# Design review: a minibinder for a spore cortex-lytic protein

The target is the spore cortex-lytic protein from Eubacteriales.

Target sequence: MPSQGYLFARVFTSDAMIPVEDATVTVTQISPEGLVELLAVWLTDESGKTDMLMVPTPDLAASQAPSEEQPFASVNITAEHPLYERIIVRDVQVFPNTVSEQELQLIPLNEFPEVWDQTESFDVPPQNL

Starting binder: SPPRSAEDLLQYIERKARNPGRIKTVLRLILASVPAEEVLPELRGEEYAQLDSEESERQFLKKVAELFQKVKARQ

The two are predicted to dock like this:
């Protein structure tokens, strides 16, 4: 009897957990033939969330068999946005009958976006000026 | 008109898009996972000729993501 797990991502930035909308999230896997296989591609919504992917997993009966077979599926997840560094999370485990939420924190690319870096050399916020 | 090849499409994206990197990355993954002949004919010139704004790039990415799901569902 085939089994399945579920996966979605939440993409955010900074310690304030600010959602990143319009981030591109891809889920990939290595096929039995050794090739990269794309399972899903999404754009995050206004809450930084993706849709849900159903991931086939090893049969529960097979997971009780000899140790040669893993009880989970492994996937790689990438998040990318024009303003942020690309992040890759490898070997994310998806278990049967389980919903996995992958939290992805993006780091801003150019930390000198424009204005306040040029007018501020101390701790004083430029918008008070 | 549909693109003639993957290279033509990627070259056009590199020249026209404001952020070509992520569009190219997604397209390369799709083309590595499904046959190009299932994908390229479905792309219209009007759809990718409008890569002059963040909104048009977002709409293009949505289109290719939907196309991928459609092709994958036929497996």
């Amino acid at each position: 009897m085939p089994s399945q797990g579920y996966l979605f991502a939440r993409v955010f930035t900074s310690d304030a957990m600010i959602p990143v909308e319009d981030a591109t999230v891809t889920v990939t896997q290595i096929s039995p033939e050794g090739l990269v296989e794309l399972l899903a591609v999404w754009l995050t919504d206004e809450s930084g969330k993706t849709d849900m992917l159903m991931v086939p997993t090893p049969d529960l009966a097979a997971s009780q068999a000899p140790s040669e077979e893993q009880p989970f599926a492994s996937v790689n997840i990438t998040a990318e946005h024009p303003l942020y560094e690309r992040i890759i999370v490898r070997d994310v485990q998806v278990f049967p009958n389980t919903v996995s939420e992958q939290e992805l924190q993006l780091i801003p690319l150019n930390e000198f976006p424009e204005v306040w870096d040029q007018t501020e050399s101390f701790d004083v916020p430029p918008q008070n000026l | 008109s549909p693109p003639r090849s993957a290279e033509d499409l990627l070259q056009y994206i590199e020249r026209k898009a404001r952020n070509p990197g992520r569009i190219k990355t997604v397209l390369r993954l799709i083309l590595a996972s499904v046959p190009a002949e299932e994908v390229l004919p479905e792309l219209r010139g009007e759809e990718y000729a409008q890569l002059d704004s963040e909104e048009s790039e977002r709409q293009f990415l949505k289109k290719v993501a939907e196309l991928f799901q459609k092709v994958k569902a036929r497996q």

All structures and binding outcomes here are computed predictions, not laboratory measurements.

## Helices 2 and 4 against the target's strands

The first candidate, A49L with R58K, is a better predicted binder than the start and becomes the working design. Binder position 49 lies in a loop and makes no lasting target contact with either side chain. On helix 4, K58 keeps the salt bridge that arginine makes with target D22. The contacts do not explain the gain, and neither change can be credited alone.

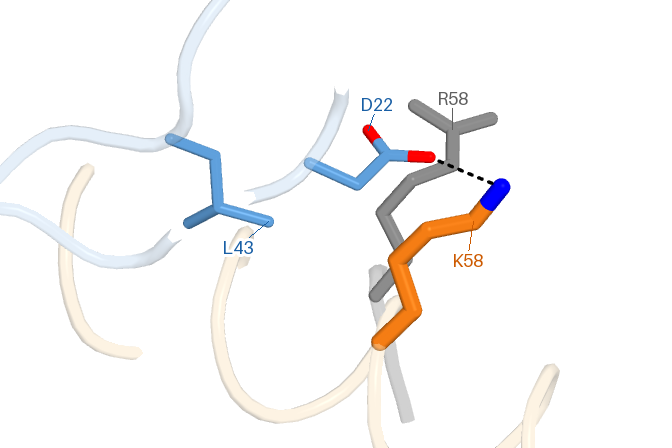
R58K beside target D22 and L43, with the old side chain in gray, the new one in orange and target residues in blue. Each close-up shows one of several predicted models, with close polar atoms joined by dashes; the discussion ignores those that don't recur across predictions.

L29S, on helix 2, gives a poorer predicted binder and is dropped. Leucine lies across target T26, T28 and L38, whereas serine reaches only L38, probably leaving that patch poorly covered. Binder V26 and F68 also lose target V41, although I30 picks it up.

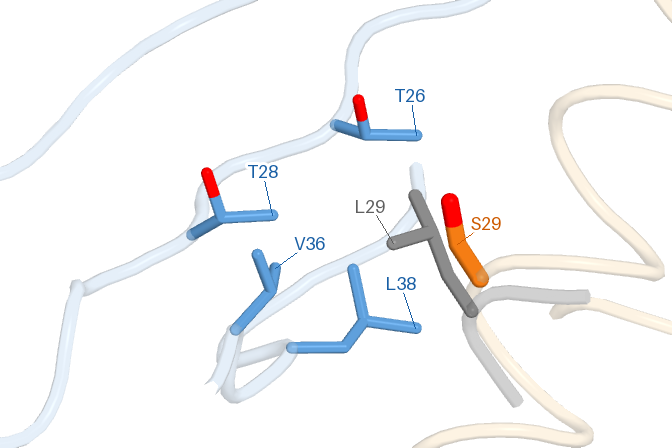
L29S with target T26, T28, V36 and L38.

With F68Y, on helix 4, the candidate is a far poorer predicted binder. Phenylalanine rests against target L38, L39 and V41. Tyrosine keeps only L38 and hydrogen-bonds to its backbone. Satisfying the hydroxyl may draw the ring away from its broader nonpolar contact. F68 stays.

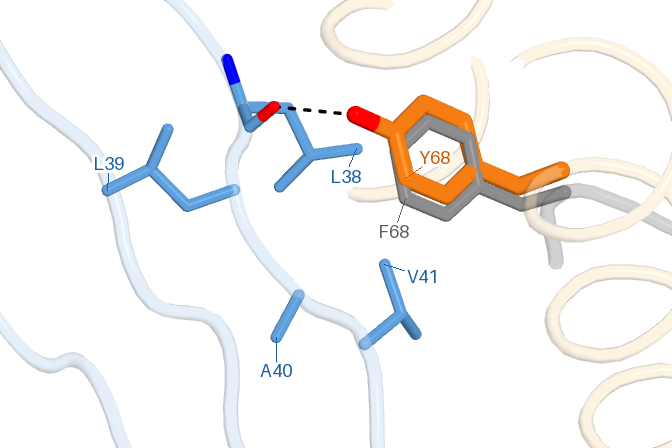
F68Y with target L38, L39, A40 and V41.

## Helix 4 near target D22

K58D with A65F makes a far poorer predicted binder, and neither is kept. In the working design, K58 pairs with target D22 and A65 sits against target V41. The candidate cannot be placed reliably, so its contacts are unknown. Repulsion between aspartates and crowding by the new ring are both plausible causes.

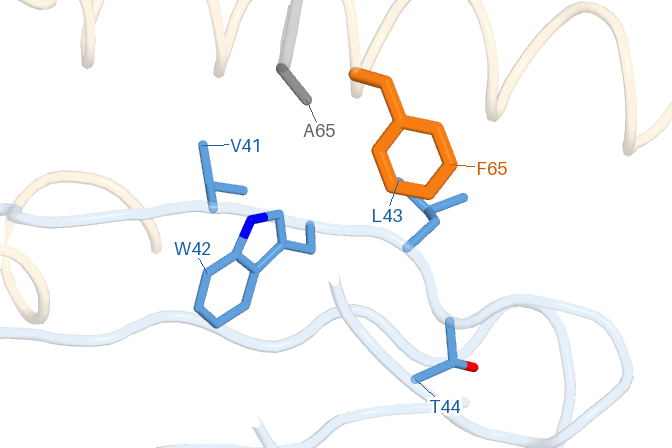
A65F, laid onto the working design's pose, with target V41, W42, L43 and T44.

Combining A32E with K58R yields a poorer predicted binder, so the working design stands. Binder position 32 has no stable target contact before or after. R58 only grazes target D22 and L43, without the salt bridge, and binder L29 loses target T28. Arginine does form that bridge in the starting design, so it cannot simply be blamed.

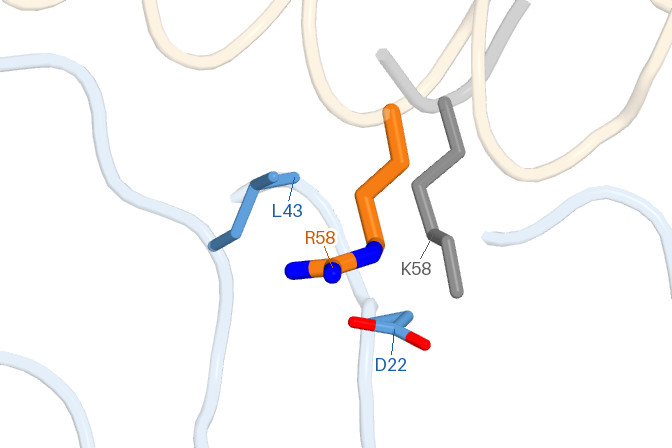
K58R beside target D22 and L43.

## Helix 2 along target T26 and E80

T25R is a better predicted binder and is carried forward. Threonine only brushes target E80. The longer arginine forms a salt bridge with it, lies against target T78 and hydrogen-bonds to target T26. These gains appear to outweigh the nearby positive charge of target R86.

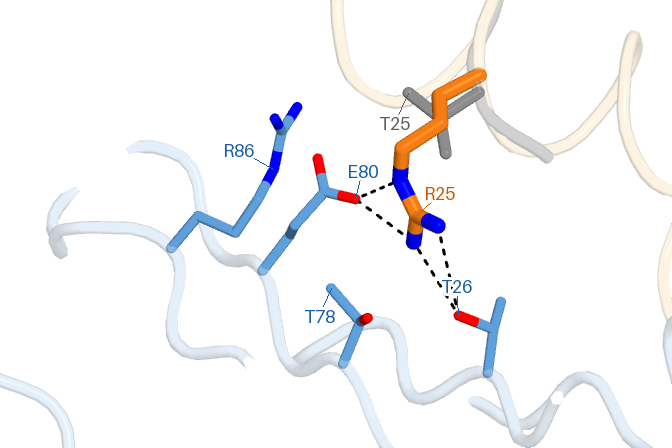
T25R among target T26, T78, E80 and R86.

L29P produces a far poorer predicted binder and is discarded. Where leucine covers target T26, T28 and L38, proline leaves no dependable model of the complex. It lacks the backbone hydrogen that a helix relies on and probably distorts helix 2.

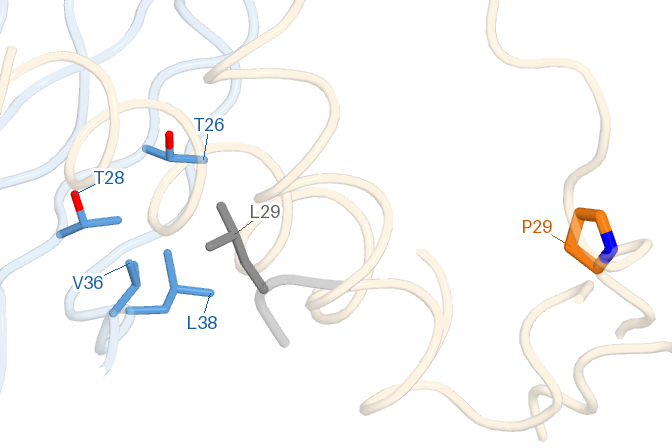
L29P, laid onto the working design's pose, with target T26, T28, V36 and L38.

The candidate carrying L29R and S33K is a far poorer predicted binder and is set aside. Its position on the target is uncertain. Long, charged side chains replace both the leucine and the serine that hydrogen-bonds to the backbone of target L38. Either could be hard to accommodate beside that nonpolar residue.

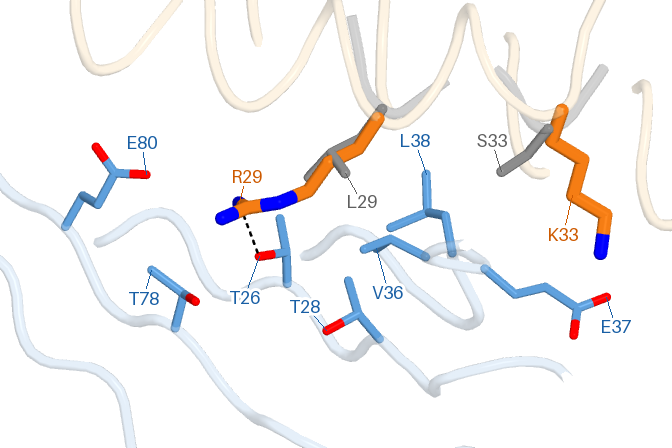
L29R and S33K with target residues including T26, T28, E37 and L38.

R25A is a poorer predicted binder, so arginine remains. Alanine makes only faint contact with target E80, giving up the salt bridge and the contacts with target T26 and T78. This supports the idea that position 25 benefits from reach and positive charge.

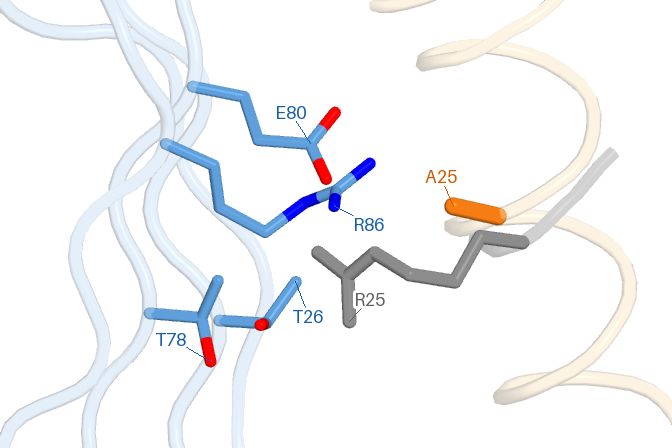
R25A among target T26, T78, E80 and R86.

## Across the face from target L38 to P82

Together, R28I and F68Y give a far poorer predicted binder, and both are dropped. In the working design, R28 has no persistent target contact, while F68 spans target L38 through V41. The candidate has no reliable placement. Since F68Y is damaging alone, it may account for the loss.

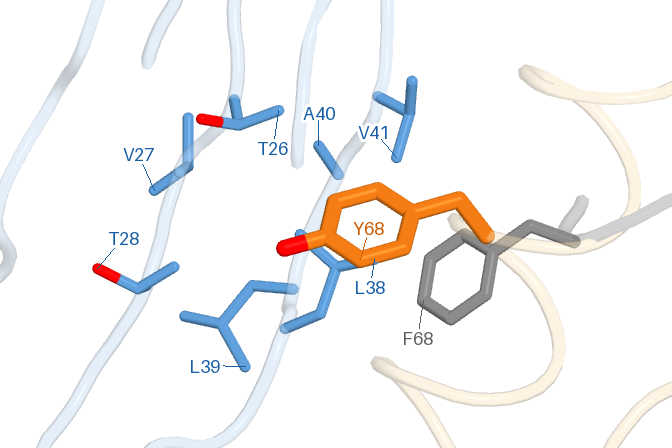
F68Y, laid onto the working design's pose, with target T26 through T28 and L38 through V41.

R22H with R25K is a far poorer predicted binder, and both arginines stay. Binder H22 hydrogen-bonds to target T24 and E80, but lacks arginine's bonds to the backbone of target D22 and E80 and its contact with target P82. K25 preserves the E80 salt bridge but loses target T26 and T78. Binder L29 also slips off target T28 and L38. Keeping the charge at 25 is not enough in this pair.

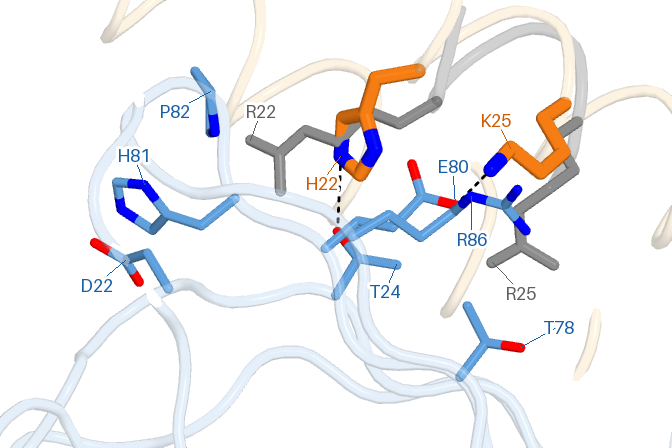
R22H and R25K with target residues including D22, T24, T78, E80 and P82.

L61Y with F68Q leaves predicted binding about the same and is not adopted. Y61 retains leucine's contact with target L43, adds target V41 and hydrogen-bonds to target T24, while Q68 touches only target L38. Binder R18 and R22 gain salt bridges to target D22, though R22 loses target P82 and its bond to the E80 backbone. Gains around position 61 may offset losses at 68, but neither change is tested alone.

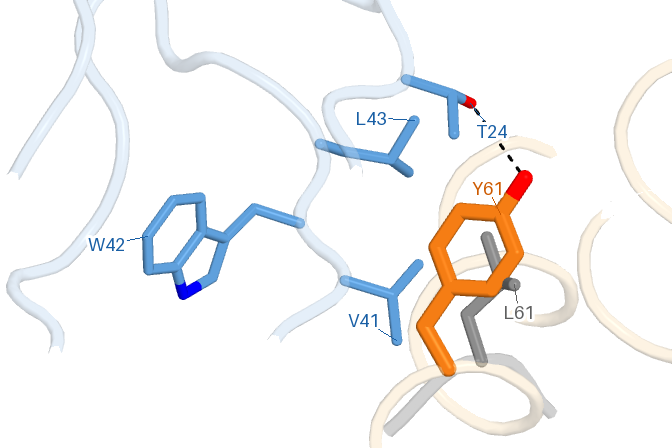
L61Y, with the old binder laid onto the new pose, beside target T24, V41, W42 and L43.

Pairing N19V with L29Q makes a poorer predicted binder, and the pair is dropped. Binder loop residue 19 loses target P82, and Q29 keeps target L38 but not T26 or T28. Binder R22 also loses its hydrogen bonds to target D22, T24 and E80, so the cost could arise at either site.

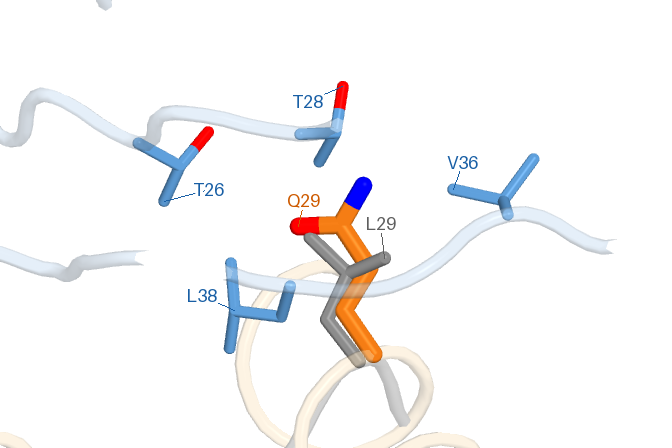
L29Q with target T26, T28, V36 and L38.

## Helix 2 beside target L38

I30M is a comparable predicted binder, and the working design keeps isoleucine. Methionine meets target L38 more lightly, while binder S33 gains contact there and R22 loses its bond to the backbone of target E80. Close contact from position 30 seems dispensable.

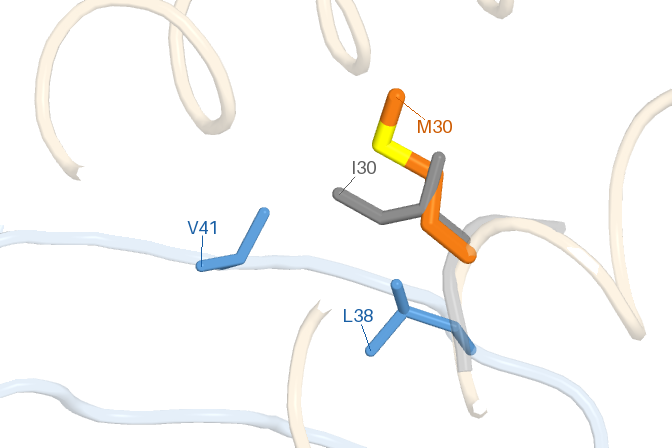
I30M beside target L38 and V41.

With L29I, the candidate is a far poorer predicted binder, so leucine stays. Isoleucine holds target L38 but misses T26 and T28. It is similarly nonpolar but branches nearer the backbone, which suggests that this site depends on leucine's shape. Serine and glutamine lose the same contacts, so these alone do not explain the larger drop.

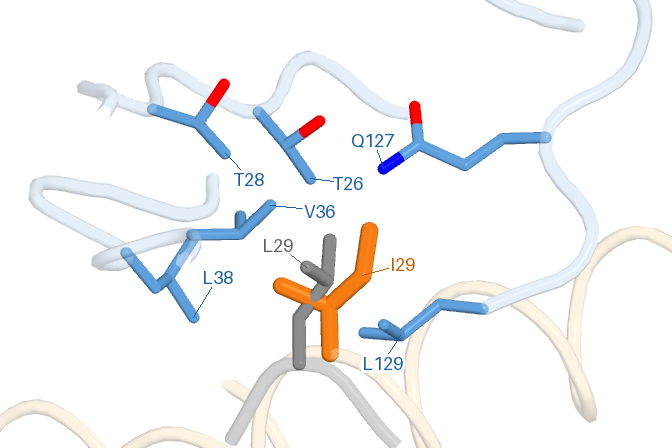
L29I with target residues including T26, T28, V36 and L38.

## Helix 4 and the rim of the interface

V64A is a better predicted binder and joins the working design. Neither side chain at this helix 4 position makes sustained target contact, and binder R22 loses its bond to the backbone of target E80, so the contacts do not account for the gain. Alanine's greater preference for helices is one possible reason.

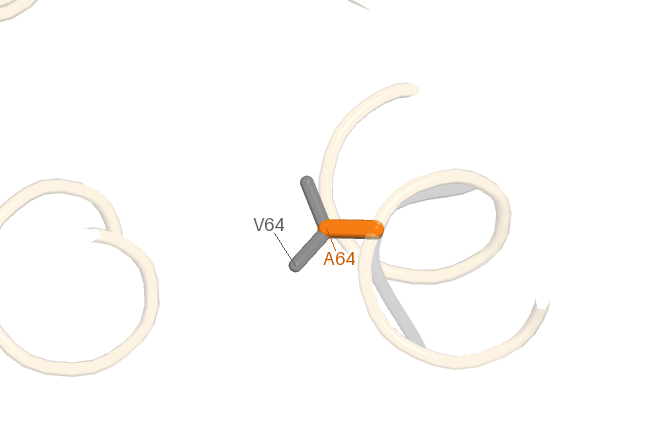
V64A, with no target residue close enough to be drawn.

S33Y with K72F gives a far poorer predicted binder and is not kept. Y33 exchanges serine's hydrogen bond to the backbone of target L38 for bonds to the backbone of target V36 and E37, and lies along that stretch. Binder position 72 only skims target L38 either way. Meanwhile, binder R25 loses its hydrogen bond to target T26, so the added bulk may shift how helix 2 sits.

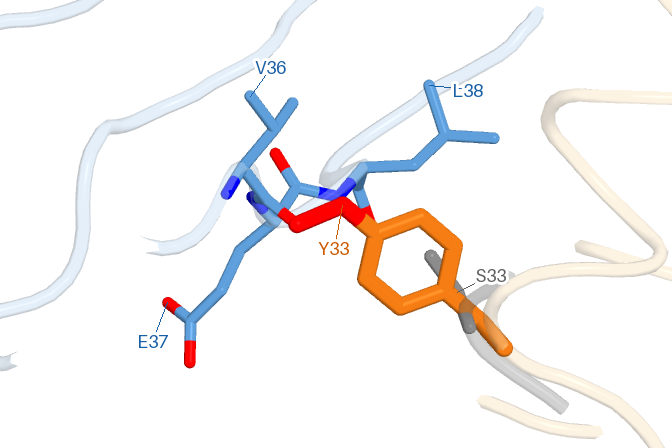
S33Y with target V36, E37 and L38.

K58H is about as good a predicted binder as the working design, which retains lysine. Histidine still contacts target D22 and L43, with a hydrogen bond to D22 replacing the salt bridge. Binder R22 gains a salt bridge to D22, which may compensate, while F68 loses target V41.

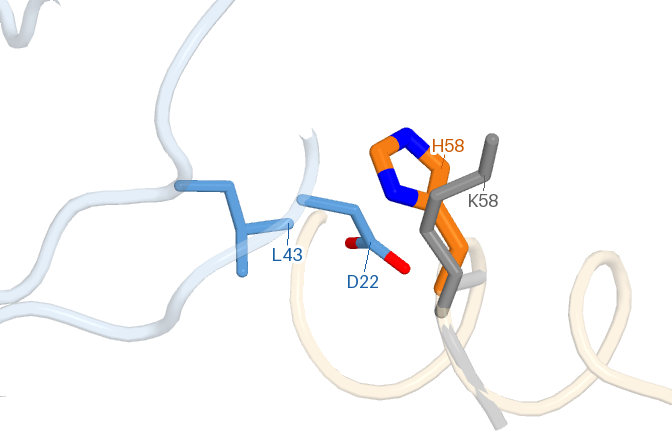
K58H beside target D22 and L43.

## The whole interface

The best design carries T25R, A49L, R58K and V64A. It is a far better predicted binder than the start, and its interface is modelled with confidence.

Final sequence: SPPRSAEDLLQYIERKARNPGRIKRVLRLILASVPAEEVLPELRGEEYLQLDSEESEKQFLKKAAELFQKVKARQ

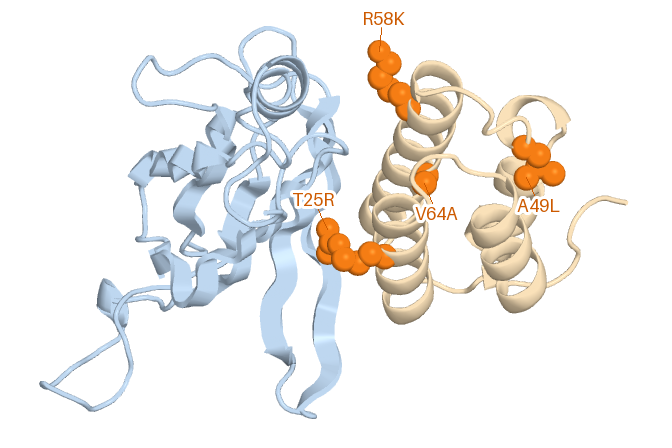
The final complex, with the target in pale blue, the binder in pale orange and side chains that differ from the start as orange spheres.

On binder helix 2, the predictions favor leucine at 29 to cover target T26, T28 and L38, and arginine at 25 to reach target T26, T78 and E80. They also support keeping R22 for hydrogen bonds to target D22 and T24, a small S33 at the backbone of target L38, and loop residue N19 against target P82, although these are changed only in pairs.

On helix 4, they favor phenylalanine at 68 against target L38, L39 and V41, and lysine or histidine at 58 to partner target D22. Binder L61 against target L43 and a small A65 against target V41 complete the face, with Y61 plus Q68 a comparable alternative. Away from the contacts, alanine is preferred to valine at 64.

The predictions argue against replacing L29, even with isoleucine, trimming R25 to alanine, or putting tyrosine at 68. On the weaker evidence of paired changes, they also disfavor an acid at 58 and bulky side chains at 33 or 65.